# Pairing charges and covering apolar surface on a bacterial transporter

The site on this target, a transporter from Hyphomicrobiales (possibly a single domain of it), mixes charged and apolar side chains across strands and loops. A binder must displace water from the apolar surface while finding partners for any charges it buries. All structures and outcomes here were computed, and none was tested by experiment.

Target sequence: MRFSARNILSGTILKVTRGATTAHVVVEVAPGRILTASITTEAVDDLDLRVGMAVAAVIKASDVMIAID

Starting antibody Fv: VH: EVQLQESGPGLVKPGGSLSLSCAASGFTFSDFAMSWVRQTPERGLEWVAYIFQLGSTTYAPSTVKGRFTVSRDNAKNTLYLQMNSLTSEDTAVYYCAAILYPNGKQITYWGQGTLVTVSS VL: DIQMTQSPASLSASVGDRVTITCRASENIYKYLAWYQQKPGKSPKLLVYNAKTLQEGVPSRFSGSGSGTDFSLTISSLQPEDFATYYCQHEYSLPYTFGSGTKLEIK

Predicted starting complex, target first:
């Protein structure tokens, strides 16, 4: 499978928190660096996402914000 | 050939410290989450440490939190457990274990175990 | 922490018997339950993961069942090599706790 998204970050799932409709999946993409995804609980179940699983975070370039101090 | 080999047995006095190591071969060590599990005849199997693939995130149960520290060196394919403030309750066989969840399956490897004795 | 209550603590059975071991979680762990077999002097061996999925190389006489909080392991026709201690473990959320074990002995 190929994606048009420009940001694809390999990582490992650290935590899955299931809500009624929405789940949060925390992914470690580098030492001490995490990303949090908000996806449907159905997607978590359909993909069988679990702690310790190797995944990729896929992010559209337009969804990346740049901040400075 | 997959192999996980814990460091040799240890004897330590109460209040003392001991470091365990586990050497891995025959698989891609950095792909696996690693853990330490201990066992006694009376209490059975008890999980005592877990470390994620990159080595930055770890967990320990309340029974050992603050006393046991897990770490890994992915360049040396080695898992470590630092055990401090030991008591007789910590006497057990200590296993290292490796877990990976590829494509909805599970791959799990175990070491042979090493005896740690905490005694006067 | 999620507690795993395993029963019975010990069980005597004869070759050819059907045996069932149970495990109850204190919270919903969905399907994320593993069963291990351990023989004296050996490390644990994974038999079943995700409650019902047999590990590769495990004989078909072993089966897992359940979801949520109540789980069981069944051996449909006990063989001499099945006399061992069996442990359940949840793998839903850290810490991954084990049941207290069931020692299966020859009658």
């Amino acid at each position: 499978m190929r994606f048009s998204a420009r940001n694809i970050l390999s990582g490992t799932i650290l935590k899955v928190t299931r809500g009624a409709t929405t789940a949060h999946v925390v992914v470690e993409v580098a030492p001490g660096r995490i990303l949090t995804a908000s996806i449907t609980t159905e997607a978590v179940d359909d993909l069988d996402l679990r702690v310790g699983m190797a995944v990729a975070a896929v992010i559209k370039a337009s969804d990346v914000m740049i901040a400075i101090d | 050939e997959v192999q996980l080999q814990e460091s040799g047995p240890g004897l330590v006095k109460p209040g003392g410290s001991l470091s365990l190591s586990c050497a891995a071969s025959g698989f891609t060590f950095s792909d696996f989450a690693m853990s330490w599990v201990r066992q006694t005849p009376e209490r059975g199997l008890e999980w005592v440490a877990y470390i994620f693939q990159l080595g930055s995130t770890t967990y320990a149960p309340s029974t050992v939190k603050g006393r046991f520290t897990v770490s890994r060196d992915n360049a040396k394919n080695t898992l470590y457990l630092q055990m401090n403030s030991l008591t007789s309750e910590d006497t057990a066989v200590y296993y290292c274990a490796a877990i990976l969840y590829p494509n909805g399956k599970q791959i799990t490897y175990w070491g042979q175990g090493t005896l740690v004795t905490v005694s006067s | 922490d999620i507690q795993m209550t395993q029963s019975p603590a010990s069980l005597s059975a004869s070759v050819g018997d059907r045996v069932t071991i149970t495990c109850r979680a204190s919270e919903n762990i969905y399907k994320y339950l593993a069963w291990y077999q351990q023989k004296p002097g050996k490390s644990p061996k994974l038999l079943v993961y995700n409650a019902k999925t047999l590990q590769e190389g495990v004989p078909s006489r072993f089966s897992g069942s359940g979801s949520g909080t109540d789980f069981s392991l069944t051996i449909s026709s006990l063989q001499p090599e099945d006399f061992a201690t069996y442990y359940c473990q949840h793998e839903y959320s850290l810490p991954y706790t084990f049941g207290s074990g069931t020692k299966l002995e020859i009658k």

Numbering runs sequentially along each chain. Initially, heavy CDR-H2 covered target Leu14, Val51 and the stretch from Glu28 to Pro31, while heavy Tyr101 lay against target Arg50 and Gly52. The light chain met target Arg18, Asp48 and Arg50. Each mutant was built on and compared with the working design, the best one up to that point.

## The light-chain loops

Light Tyr92Ser + Ser93Asp was predicted to stabilize the complex and became the working design. In CDR-L3, Ser93 had lacked a lasting contact, whereas Asp93 formed a salt bridge with target Lys15. Position 92 merely exchanged a glancing contact with target Arg18 for one with Val51. Light Tyr32 also traded its hydrogen bond to target Asp48 for one to the Leu49 backbone. The new charge pair is the likeliest explanation, though the edits were not separated.

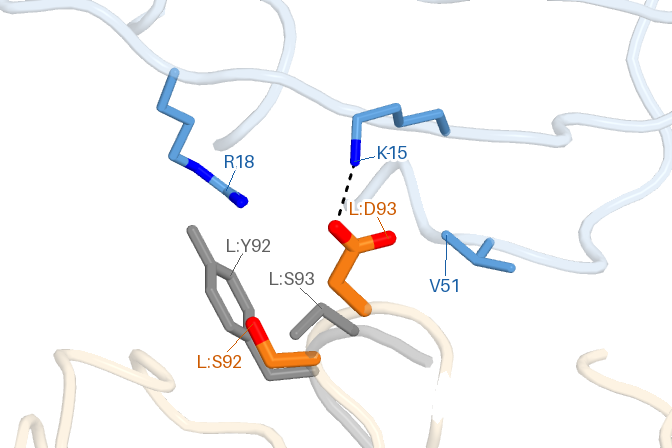
Light Tyr92Ser + Ser93Asp near target Lys15, Arg18 and Val51, with old side chains gray, new ones orange and target residues blue. These views use one predicted model apiece and draw its polar contacts as dashes; the text counts only contacts that most of the models share.

Light Tyr32Phe + Ser92Gly was predicted to destabilize the complex. In CDR-L1, Phe32 rested against target Arg18 and Arg50, but without a hydroxyl it lost the hydrogen bonds to Arg18 and the Leu49 backbone. Gly92 gave up a faint contact with target Val51. Either the missing hydroxyl or a more flexible loop could have been responsible.

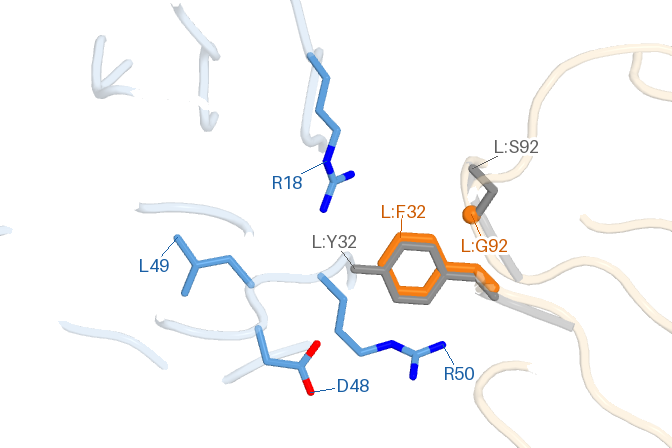
Light Tyr32Phe + Ser92Gly beside target Arg18, Asp48, Leu49 and Arg50.

## The heavy-chain rings and their neighbours

For heavy Phe52Leu + Tyr101Asp + Gly104Arg, the prediction was a strongly destabilized complex. No reliable binding arrangement emerged, so the new contacts could not be read. The edits removed the ring covering target Leu14 and Val51 and the ring against Arg50 and Gly52, and put a large cation where glycine had grazed target Asp48.

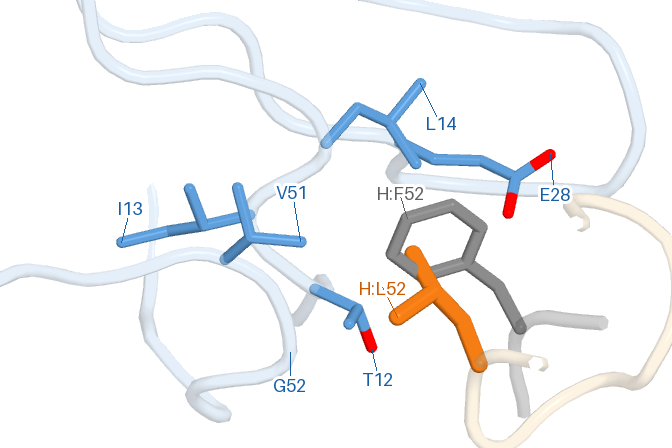
Heavy Phe52Leu with target Leu14, Val51 and their neighbours.

Heavy Phe52Ile + Tyr101Thr was also predicted to destabilize the complex greatly, again without a trustworthy placement. Gly104 was unchanged here, so replacing the two rings was enough. Smaller, branched side chains probably could not supply the same broad, flat surfaces.

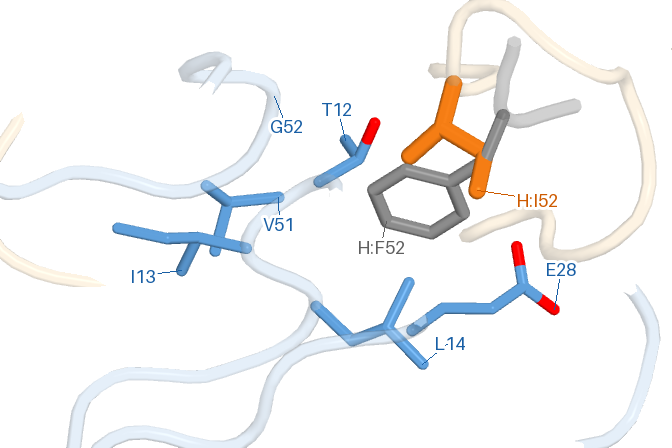
Heavy Phe52Ile with target Thr12, Leu14 and Val51.

Heavy Leu100Arg + heavy Tyr101Phe + light Tyr96Phe was predicted to stabilize the complex, and all three edits were carried forward. Phe101 kept the contacts with target Arg50 and Gly52, so these needed no hydroxyl. Phe96 settled against target Val51, which tyrosine had only brushed, plausibly because an apolar ring suits valine better. Neither residue at heavy 100 held a contact. Elsewhere, heavy Phe52 reached target Thr12, and light Tyr32 regained its bond to target Asp48.

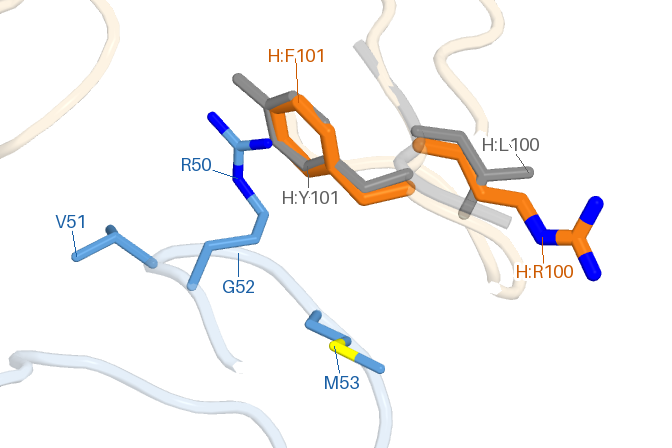
Heavy Leu100Arg + Tyr101Phe near target Arg50, Val51, Gly52 and Met53.

A large predicted destabilization followed from heavy Phe52Leu + Leu54Glu. Leu52 retained target Leu14 but lost Thr12 and Val51. Leu54 had lain against target Glu28 and Ala30, whereas Glu54 only skimmed Glu28 and Pro31. Reduced apolar coverage and repulsion between the glutamates may both have contributed.

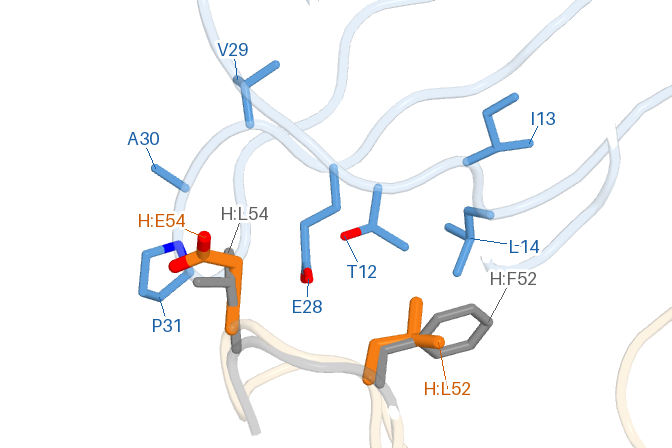
Heavy Phe52Leu + Leu54Glu facing target Leu14 and the stretch from Glu28 to Pro31.

## Around target Lys15 and Val51

Heavy Tyr50Glu + light Ser92Arg + light Asp93Asn was predicted to destabilize the complex severely. Neutral Asn93 replaced the salt bridge to target Lys15 with a hydrogen bond to the Val16 backbone. Arg92, like serine, only grazed target Val51, and Glu50 lost tyrosine's faint contact with target Gly52. The binder also shifted, pulling heavy Gln53, Ser56 and Thr57 from target Gly52, Pro31 and Leu14, respectively, so the cost probably extended beyond the lost charge pair.

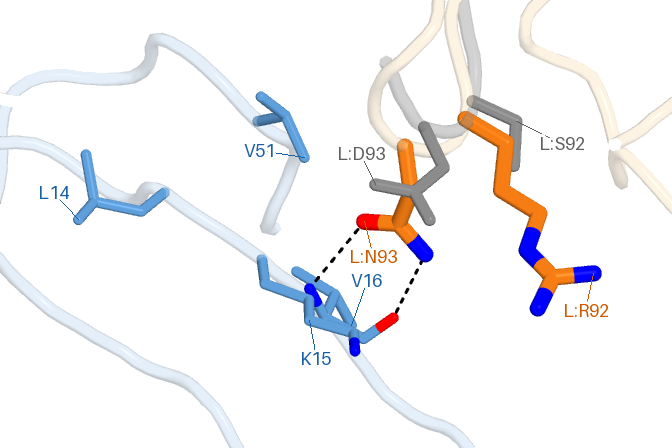
Light Ser92Arg + Asp93Asn near target Lys15, Val16 and Val51.

Heavy Phe101Tyr + light Asp93Ser + light Phe96Tyr, which restored three starting residues, was predicted to destabilize the complex. Tyr101 touched the same target residues as phenylalanine, but the Lys15 salt bridge vanished and Tyr96 withdrew to a marginal contact with target Val51. Among other shifts, light Glu91 lost a backbone hydrogen bond to target Arg50, while light Asn50 gained a bond to it. The result supported these three positions as a group.

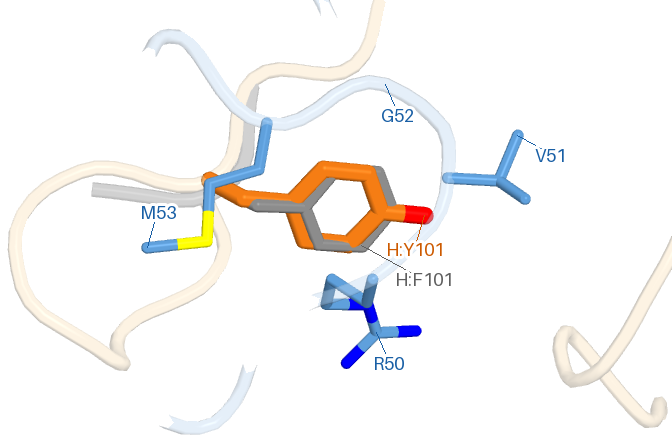
Heavy Phe101Tyr with target Arg50, Val51, Gly52 and Met53.

## The rim of the site

Heavy Leu54Phe + light Tyr30Ile left predicted stability essentially unchanged and was not adopted. Phe54 added target Val29 and Pro31 to leucine's contacts, and Ile30 lay against target Arg18 as tyrosine had. Both positions may tolerate different bulky side chains, although a gain at one could have masked a loss at the other.

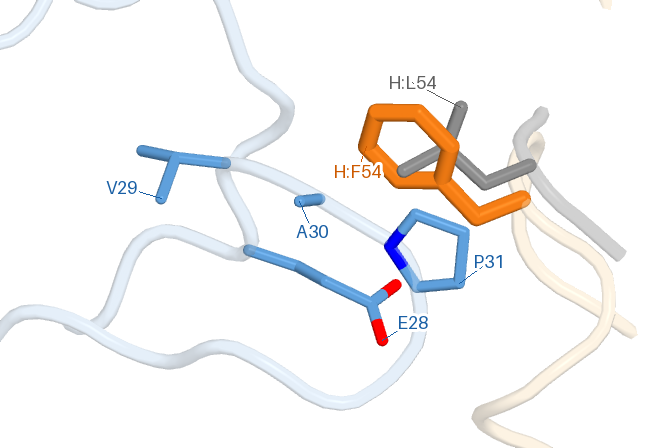
Heavy Leu54Phe along target Glu28, Val29, Ala30 and Pro31.

## Around target Arg50 and Leu14

With heavy Phe101His + light Lys31Val, the complex was predicted to be far less stable. His101 hydrogen-bonded to target Arg50 and touched Met53, but left Gly52. Val31 could not replace lysine's salt bridge to target Asp48. Light Asn50 gained bonds to target Asp48 and Arg50, while light Tyr32 lost its Asp48 bond and light Glu91 its backbone bond to Arg50. The new hydrogen bonds apparently did not repay these losses.

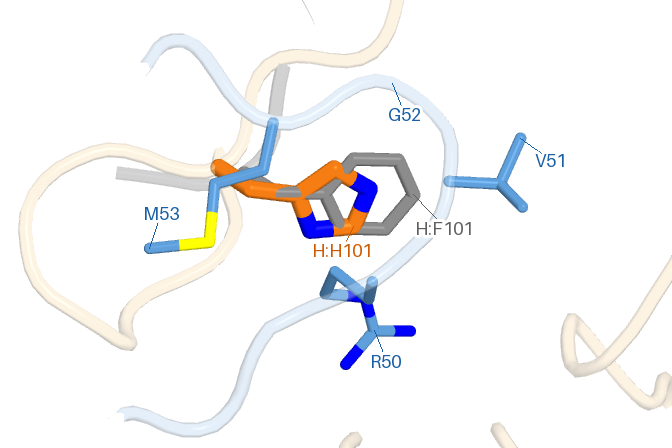
Heavy Phe101His beside target Arg50, Gly52 and Met53.

Heavy Phe52Val + Phe101Trp was predicted to destabilize the complex sharply. Trp101 preserved the contacts with target Arg50 and Gly52, but Val52 reached only Thr12, leaving Leu14 and Val51. Nearby contacts rearranged, with heavy Leu54 losing target Glu28 and light Tyr32 losing Asp48. The short valine is the more obvious suspect, though tryptophan's bulk may have disturbed the fit.

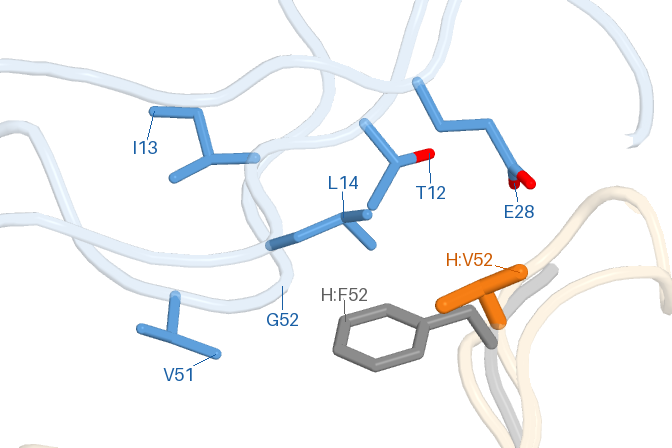
Heavy Phe52Val with target Thr12, Leu14 and Val51.

Heavy Phe52Trp + light Tyr30His was predicted to destabilize the complex. Trp52 kept phenylalanine's contacts and added target Gly52, while His30 added a hydrogen bond to target Arg18. However, heavy Gln53 lost its bond to the target Gly52 backbone, and heavy Thr57 left target Leu14. The larger ring may have crowded out its neighbours.

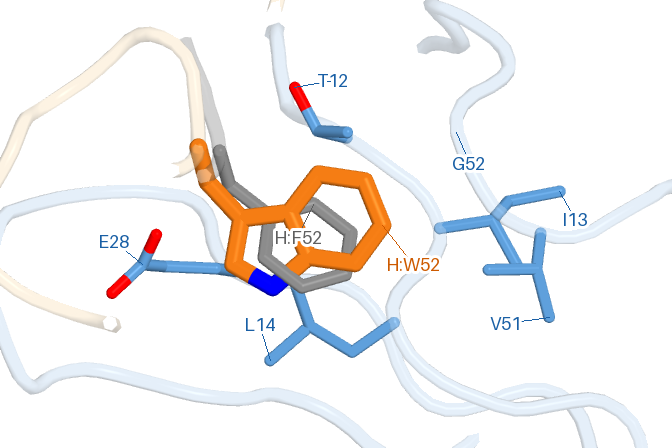
Heavy Phe52Trp among target Thr12, Leu14, Val51 and Gly52.

## The first loop of each chain

Heavy Ala33Leu + light Ile29Val was predicted to stabilize the complex and entered the working design. Neither position held a persistent target contact before or after, although light Asn50 gained a hydrogen bond to target Arg50. The direct contacts do not explain the result, and an adjustment of loop shape is only a possibility.

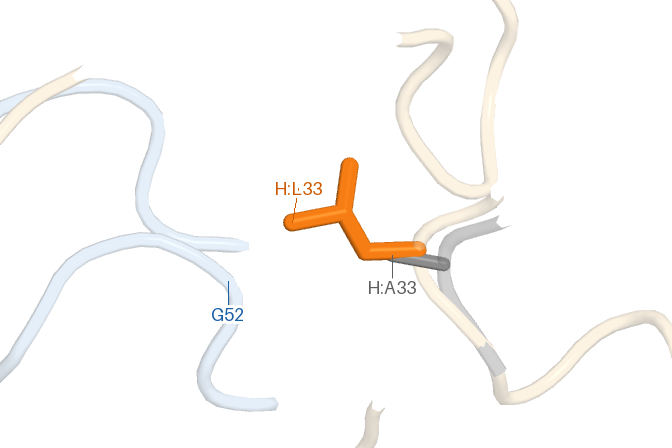
Heavy Ala33Leu near target Gly52.

## Heavy CDR-H2 and light CDR-L3

Heavy Phe52Val + heavy Gln53His + light Glu91Asp was predicted to cause a major destabilization. Val52 kept target Leu14 but lost Val51. His53 hydrogen-bonded to target Thr12, giving up glutamine's bond to the Gly52 backbone. Asp91 retained both the salt bridge and the backbone bond to target Arg50, though light Asn50 lost its bond there. This pattern points tentatively to the heavy-chain edits.

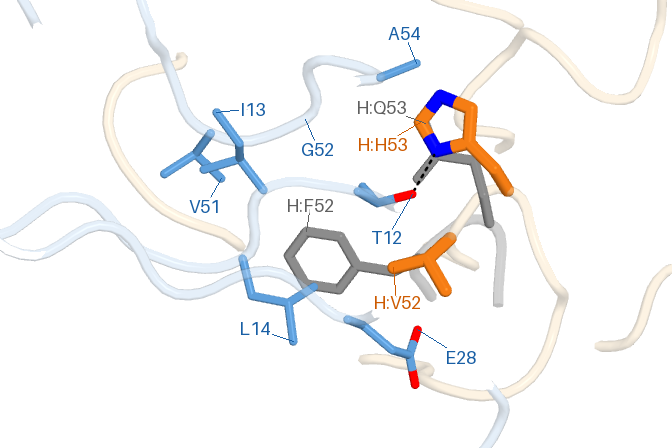
Heavy Phe52Val + Gln53His near target Thr12, Leu14, Val51 and Gly52.

Heavy Phe52Trp + light Glu91Ile was predicted to destabilize the complex drastically, and no dependable arrangement was found. Isoleucine cannot form glutamate's salt bridge to target Arg50. Because the earlier Trp52 mutant had fared less badly, leaving Arg50 without its countercharge probably added to the damage.

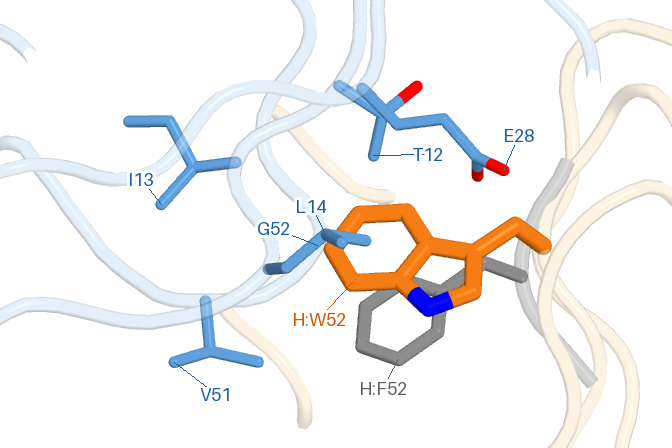
Heavy Phe52Trp, overlaid on the working design's pose, near target Leu14, Val51 and Gly52.

## What the site asks of a binder

The best design overall carried heavy Ala33Leu + Leu100Arg + Tyr101Phe and light Ile29Val + Tyr92Ser + Ser93Asp + Tyr96Phe. Its complex was predicted to be far more stable than the starting one, with moderate confidence in the modelled interface.

Final sequence: VH: EVQLQESGPGLVKPGGSLSLSCAASGFTFSDFLMSWVRQTPERGLEWVAYIFQLGSTTYAPSTVKGRFTVSRDNAKNTLYLQMNSLTSEDTAVYYCAAIRFPNGKQITYWGQGTLVTVSS VL: DIQMTQSPASLSASVGDRVTITCRASENVYKYLAWYQQKPGKSPKLLVYNAKTLQEGVPSRFSGSGSGTDFSLTISSLQPEDFATYYCQHESDLPFTFGSGTKLEIK

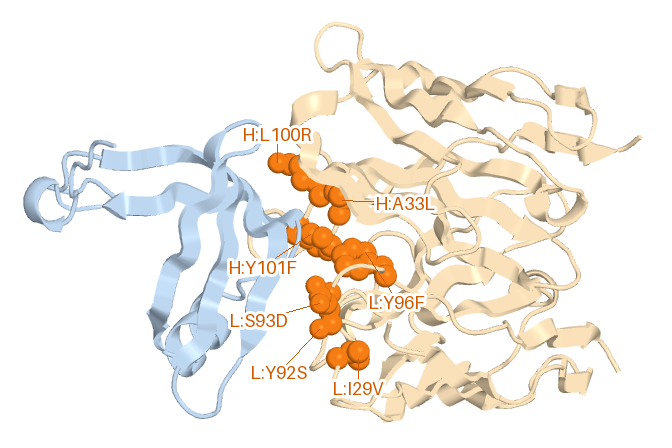
The whole final complex, with the target pale blue, the binder pale orange and side chains that differ from the start as orange spheres.

Since edits always came in groups, preferences at single positions remain inferences. For apolar coverage, the predictions favor phenylalanine at heavy 52 over target Leu14 and Val51, at heavy 101 against target Arg50 and Gly52, and at light 96 against target Val51. Heavy 54 suits a bulky hydrophobe, either leucine or phenylalanine.

Around these, the predictions favor complementary charges: light Asp93 for target Lys15, light Lys31 for target Asp48, and an acid at light 91 for target Arg50. They also favor keeping the hydrogen-bonding groups of light Tyr32, light Asn50 and heavy Gln53.

They argue against shrinking or enlarging heavy Phe52, putting small or strongly polar residues at heavy 101, placing an acid beside target Glu28, and giving up a salt bridge for a neutral contact.